# Minibinder substitutions against a MarR family regulator

The target was a DNA-binding transcriptional regulator of the MarR family, from Bacillota.

Target sequence: MKADNTISKISRIKEYTNKLIVEELINRGYNGLAPSHGDIIAALLKKGEMTKTEISNSICRDRSTVTVLVRKLNELGYLSTRTNEEDSRYSMVFLTEKGKELKEDFIEISEKLYSIQYIGMTEEQIKSFKDGLEMVYDNFKKNNL

Starting binder sequence: SNEEIKNFLKELKKRLEENPEEITEQMLDDALDMYDAIEDMADQNEDIEDIAEMLGLIMDIMDIIAEALLEMKKAQQ

Here is the predicted structure of the unmutated complex.
Amino acid sequence: MKADNTISKISRIKEYTNKLIVEELINRGYNGLAPSHGDIIAALLKKGEMTKTEISNSICRDRSTVTVLVRKLNELGYLSTRTNEEDSRYSMVFLTEKGKELKEDFIEISEKLYSIQYIGMTEEQIKSFKDGLEMVYDNFKKNNL
Amino acid sequence: SNEEIKNFLKELKKRLEENPEEITEQMLDDALDMYDAIEDMADQNEDIEDIAEMLGLIMDIMDIIAEALLEMKKAQQ
């Protein structure tokens, strides 16, 4: 067996990132928001309206998970859906005014993460890391694991 | 089972609500691990209604823990 701690490091990075996000959300007075909810909100702030399939691809989660996450955000009043008259699978998800008010806080949280994540790396090193991570992700996705 | 997990989360939530002084930093790490596991169950197409309830419970627990830790930090000022 080849010893490679890359996956262990990715797992620990996720844990550290999630902890920071939850702490920042609580410090800013937000309750009921999990890190994956934050990913959905950030995607909607960038793209406006999205289908659940587009959200699924954007946050790297199965559509069933997106359904649960979107339901909670709807209950909290951060997003709503606009029904497709022909097919509910194409319903659009969008931020409410309450959801849009999160923008400044989410930018600040993202900037804090960025400032920690890439300390000591050049722009070229950051690009290489992101490109490599994308390739590794695609390899696992193509092998249907 | 899903029912056992839901009962465990309900009991944990009640305990932490009643005993915030017992809360530690390690509990936040543990709660985040449980959150990740429950989210992964949703990716496996488990029962959506059970998963939604479990996610709601663990998110409540994380909020309780994070708020208690924030209060402890303020008390150190």

All structures and changes in binding described here were predicted, not measured.

## 1. L70G

Engineered into the starting binder, L70G was predicted to loosen binding. Leu70, in the binder's third helix, had rested against target Asn27, and the mutant could not be placed reliably on the target. Glycine removed the side chain and may also have destabilized the helix.

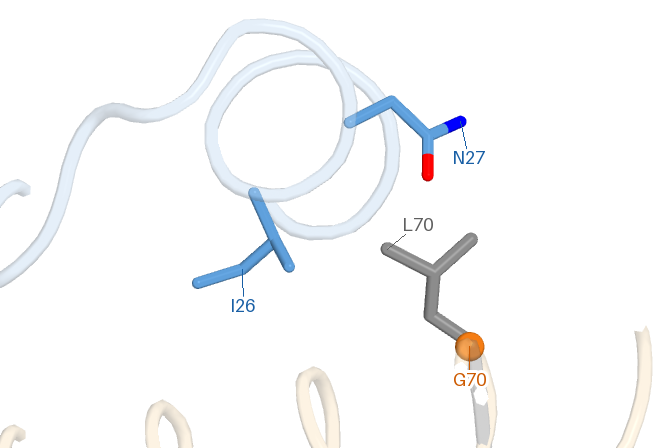
L70G overlaid on the earlier design's pose near target Ile26 and Asn27, with the old side chain gray, the new one orange and target residues blue. Only one of the repeated predictions is pictured each time, with dashes for its possible hydrogen bonds; a bond that most other predictions lack is treated as absent in the text.

## 2. M59T

In this binder, M59T greatly boosted predicted binding and became the running best. Met59, in helix 3, had reached target Ala34, His37 and Lys72, whereas threonine lay along the loop formed by Gly32, Leu33 and Ala34. Binder Met62 also gained contact with target Val22, while Glu67 left target Ile26. The shorter side chain probably let the helix settle more snugly against the loop.

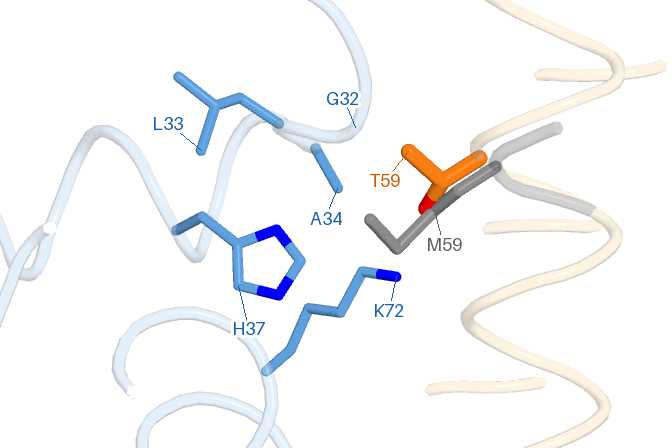
M59T with target Gly32, Leu33, Ala34, His37 and Lys72.

## 3. I48D

Modelling suggested that I48D severely hindered recognition of the target. Ile48, early in helix 3, had covered target Val68, but aspartate found no lasting partner. Binder Met62 also shifted from target Val22 to Ala34. Aspartate was probably too short and polar to cover the valine.

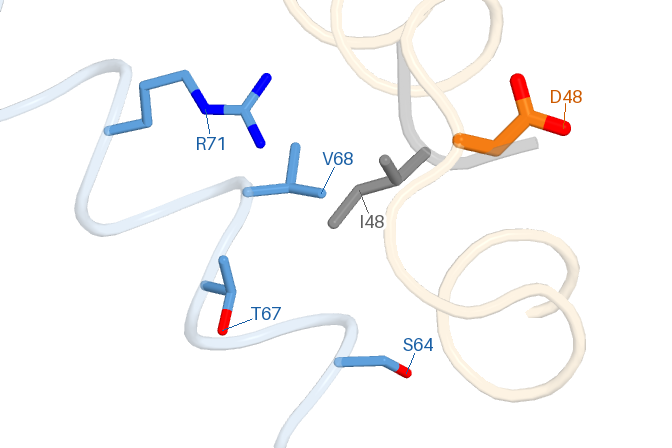
I48D with target Ser64, Thr67, Val68 and Arg71.

## 4. A66G/L70V

Engineered into the running best, A66G/L70V was predicted to loosen binding sharply. Binder Ala66 had sat against target Ile26, which glycine only grazed; Val70, like the leucine in this background, merely brushed Ile26 and Asn27. Binder Asp63 and Glu67 picked up target Asn31, but the Thr59 contact with Ala34 and the Met62 contact with Val22 disappeared. Both substitutions lowered helix propensity, so either could have contributed.

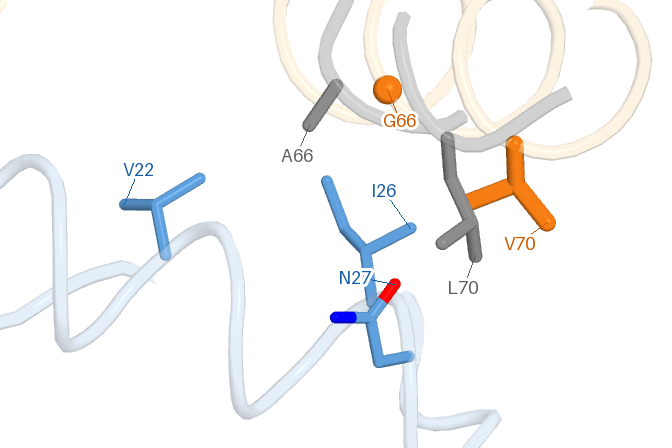
A66G/L70V with target Val22, Ile26 and Asn27.

## 5. D63Q/L70T

In this binder, D63Q/L70T reduced predicted binding. Gln63 kept the aspartate's contact with target Ile26 and its hydrogen bond to the Gly32 backbone, and added a hydrogen bond to Asn31. Thr70 replaced a glancing leucine contact with a hydrogen bond to target Asn27. These apparent gains did not explain the decline.

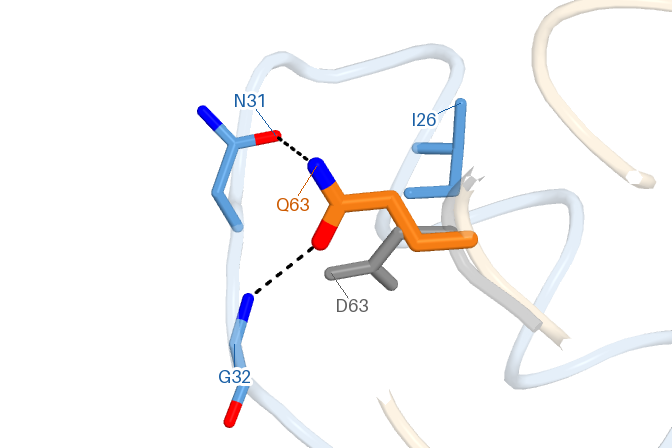
D63Q with target Ile26, Asn31 and Gly32.

## 6. M62Q

The model suggested that M62Q strongly hindered recognition. Met62, midway along the binder's helix 3, had leaned on target Val22, and the mutant had no dependable binding arrangement. Glutamine is similar in length to methionine, which pointed to its polar amide as a poor match for a hydrophobic site.

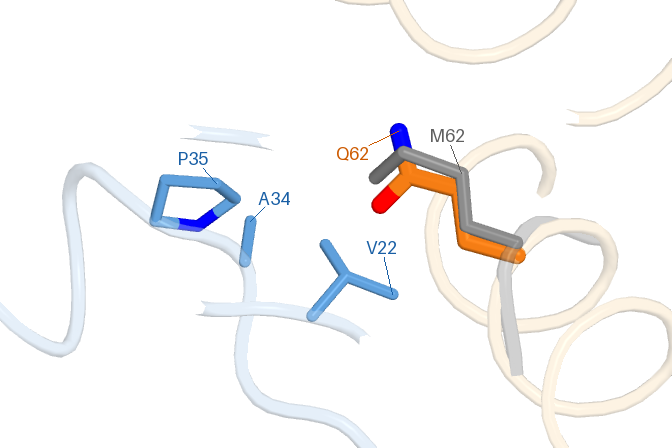
M62Q overlaid on the earlier design's pose near target Val22, Ala34 and Pro35.

## 7. L28H/A52I

Added to the running best, L28H/A52I was predicted to weaken binding greatly. Leu28 in binder helix 2 had lain against target Lys19 and Glu23, and Ala52 in helix 3 against Val68. The mutant's position on the target was uncertain. Histidine may have fitted the aliphatic parts of those side chains poorly, or isoleucine may have crowded the valine; the effects could not be separated.

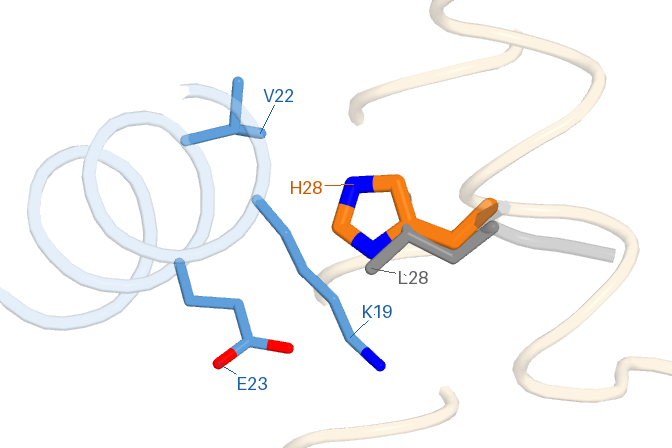
L28H with target Lys19, Val22 and Glu23.

## 8. A42L/A52I

In this binder, A42L/A52I markedly reduced predicted binding. Ala42, late in helix 2, had nestled against target Thr65 with a backbone hydrogen bond to Ser64, while Ala52 had touched Val68. Again no reliable complex emerged. Crowding was plausible at either alanine, and although A52I was shared with the previous mutant, it was never tested alone.

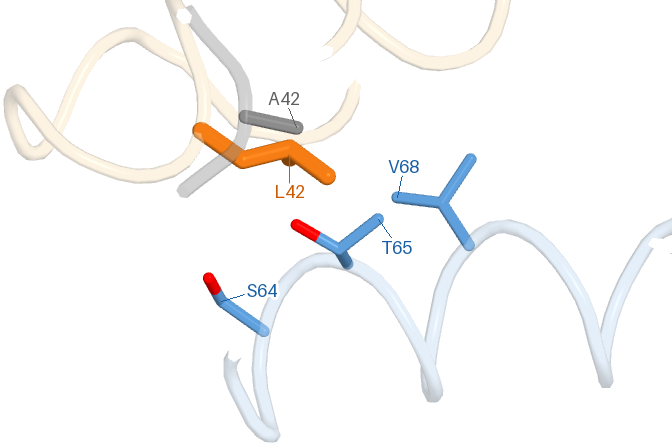
A42L overlaid on the earlier design's pose near target Ser64, Thr65 and Val68.

## 9. E49Y/D63L

Modelling suggested that E49Y/D63L hindered recognition. Tyr49 gave up the glutamate's salt bridge to target Arg71 without finding a replacement. Leu63 still touched target Ile26 and Gly32 but could not hydrogen-bond to the Gly32 backbone as aspartate had. Binder Thr59 also lost Gly32 and Leu33, and Leu28 lost Glu23. Either missing polar interaction could have mattered.

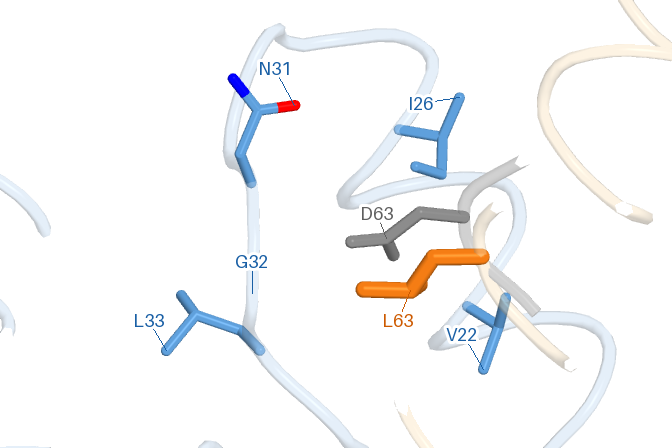
D63L with target Val22, Ile26, Asn31, Gly32 and Leu33.

## 10. D36S/I48E

Engineered into the running best, D36S/I48E was predicted to tighten binding, and both substitutions were carried forward. Binder Ser36, in helix 2, gave up the aspartate's salt bridge to target Lys14 and only skimmed Asn18. Glu48 kept the isoleucine's contact with target Val68 and added a salt bridge to Arg71, while binder Glu67 regained Ile26. One methylene longer than the aspartate tried earlier, glutamate apparently could both cover the valine and reach the arginine, though its share of the gain was not isolated.

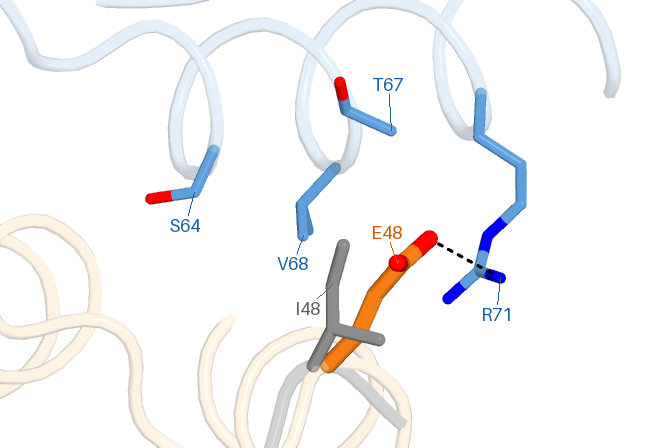
I48E with target Ser64, Thr67, Val68 and Arg71.

## 11. N45G/K73R

In this binder, N45G/K73R left predicted binding about the same and was not kept. Gly45, in the loop between helices 2 and 3, lost the asparagine's hydrogen bond to target Ser64. Arg73 formed a salt bridge with target Glu23, where lysine had had no regular partner. The effects may have cancelled, or both may have been small.

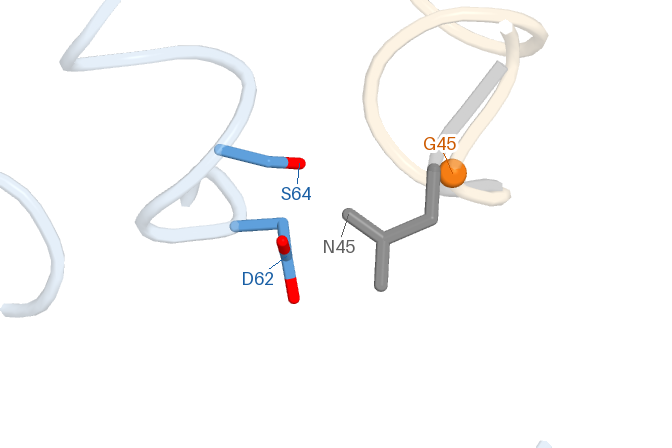
N45G with target Asp62 and Ser64.

## 12. Y35F

The model suggested that Y35F hindered recognition. Tyr35, in binder helix 2, had lain against target Ala34 and Pro35 and hydrogen-bonded to both the backbone and side chain of target Ser36. Phenylalanine lost those bonds and instead touched Ala34, His37 and Leu69. Binder Leu32 and Glu39 gained contacts, but Thr59 lost target Leu33 and Ala34. The hydroxyl probably held the ring in place.

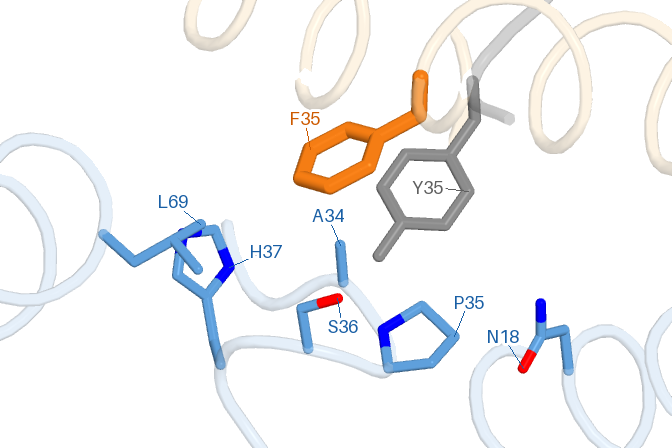
Y35F with target Asn18, Ala34, Pro35, Ser36, His37 and Leu69.

## 13. M62Q

Engineered into the running best, which now included D36S/I48E, M62Q was again predicted to loosen binding drastically. Methionine had still been touching target Val22, and the mutant could not be positioned with confidence. The apparent need for a nonpolar side chain here thus held in both backgrounds.

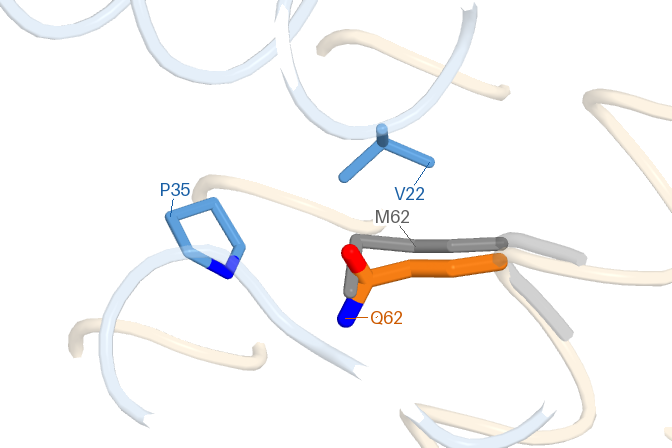
M62Q with target Val22 and Pro35.

## 14. D40S

In this binder, D40S greatly reduced predicted binding. Asp40, in helix 2, had formed a salt bridge with target Arg61, which the short, neutral serine did not engage. The hydrogen bond from binder Asn45 to target Ser64 and the bridge from Glu48 to Arg71 also vanished, suggesting that Asp40 helped anchor this end of the interface.

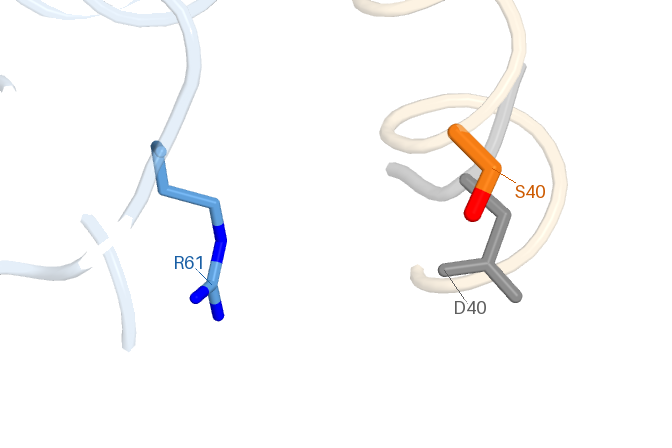
D40S with target Arg61.

## 15. A52D

Modelling suggested that A52D severely hindered recognition. Binder Ala52 had only lightly touched target Val68 and Arg71, whereas aspartate pressed against Arg71 and formed a salt bridge. Binder Met62, Asp63 and Lys73 gained contacts too, but Tyr35 lost target Pro35 and its bond to the Ser36 backbone, and Glu39 lay less closely against Arg61. The larger, charged side chain may have pushed the binder out of its preferred seat.

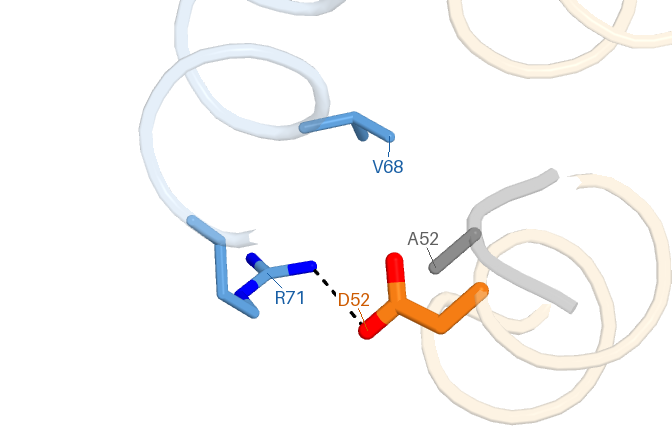
A52D with target Val68 and Arg71.

## 16. I51V/M62Q

Introduced into the running best, I51V/M62Q was predicted to loosen binding greatly. Binder Ile51 had touched target Val68, and Met62 had touched Val22; the mutant gave no trustworthy placement. Because M62Q alone had behaved the same way, the effect of shortening Ile51 remained unknown.

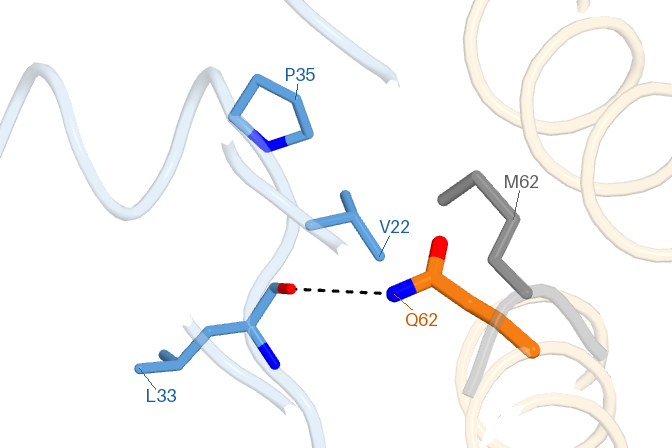
M62Q with target Val22, Leu33 and Pro35.

## What the target wants from a binder

The best design combined D36S, I48E and M59T. It had a confidently modelled interface and was predicted to bind far better than the starting binder.

Final binder sequence: SNEEIKNFLKELKKRLEENPEEITEQMLDDALDMYSAIEDMADQNEDEEDIAEMLGLITDIMDIIAEALLEMKKAQQ

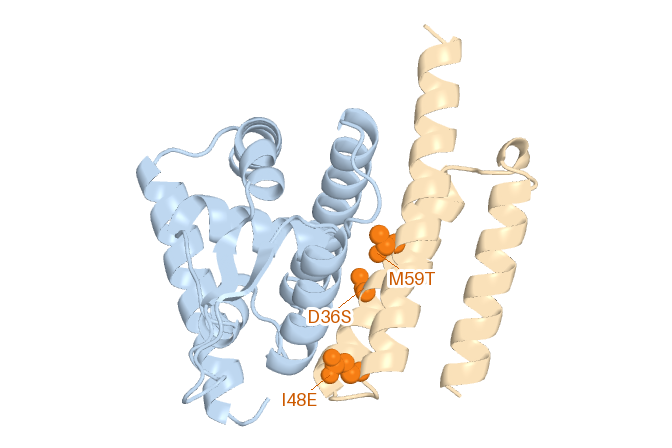
The final complex, with the target pale blue, the binder pale orange and the side chains that differ from the start as orange spheres.

Binder helices 2 and 3 carried the modelled interface. On helix 2, the predictions favored an acid at position 40, joined by Glu39 and Asp43 around target Arg61, and a tyrosine at 35 whose hydroxyl could reach target Ser36. Binder Glu25, Leu28, Asp29 and Leu32 surrounded target Lys19, although none was tested alone.

On helix 3, they favored compact threonine over methionine at 59, beside the target's Gly32–Ala34 loop, and nonpolar methionine at 62, against Val22. Position 48 appeared to need a side chain able to cover target Val68, with glutamate also joining Glu49 at Arg71. Alanine remained the preferred residue at 52, as did leucine at 70 despite its slight contact. Support for Ala42, Glu49, Asp63 and Ala66 came only from double mutants.

The predictions argued against glutamine at 62, aspartate at 48 or 52, glycine within helix 3, and removal of the Tyr35 hydroxyl or the Asp40 charge. New hydrogen bonds or salt bridges did not by themselves ensure better predicted binding, particularly when contacts elsewhere were lost.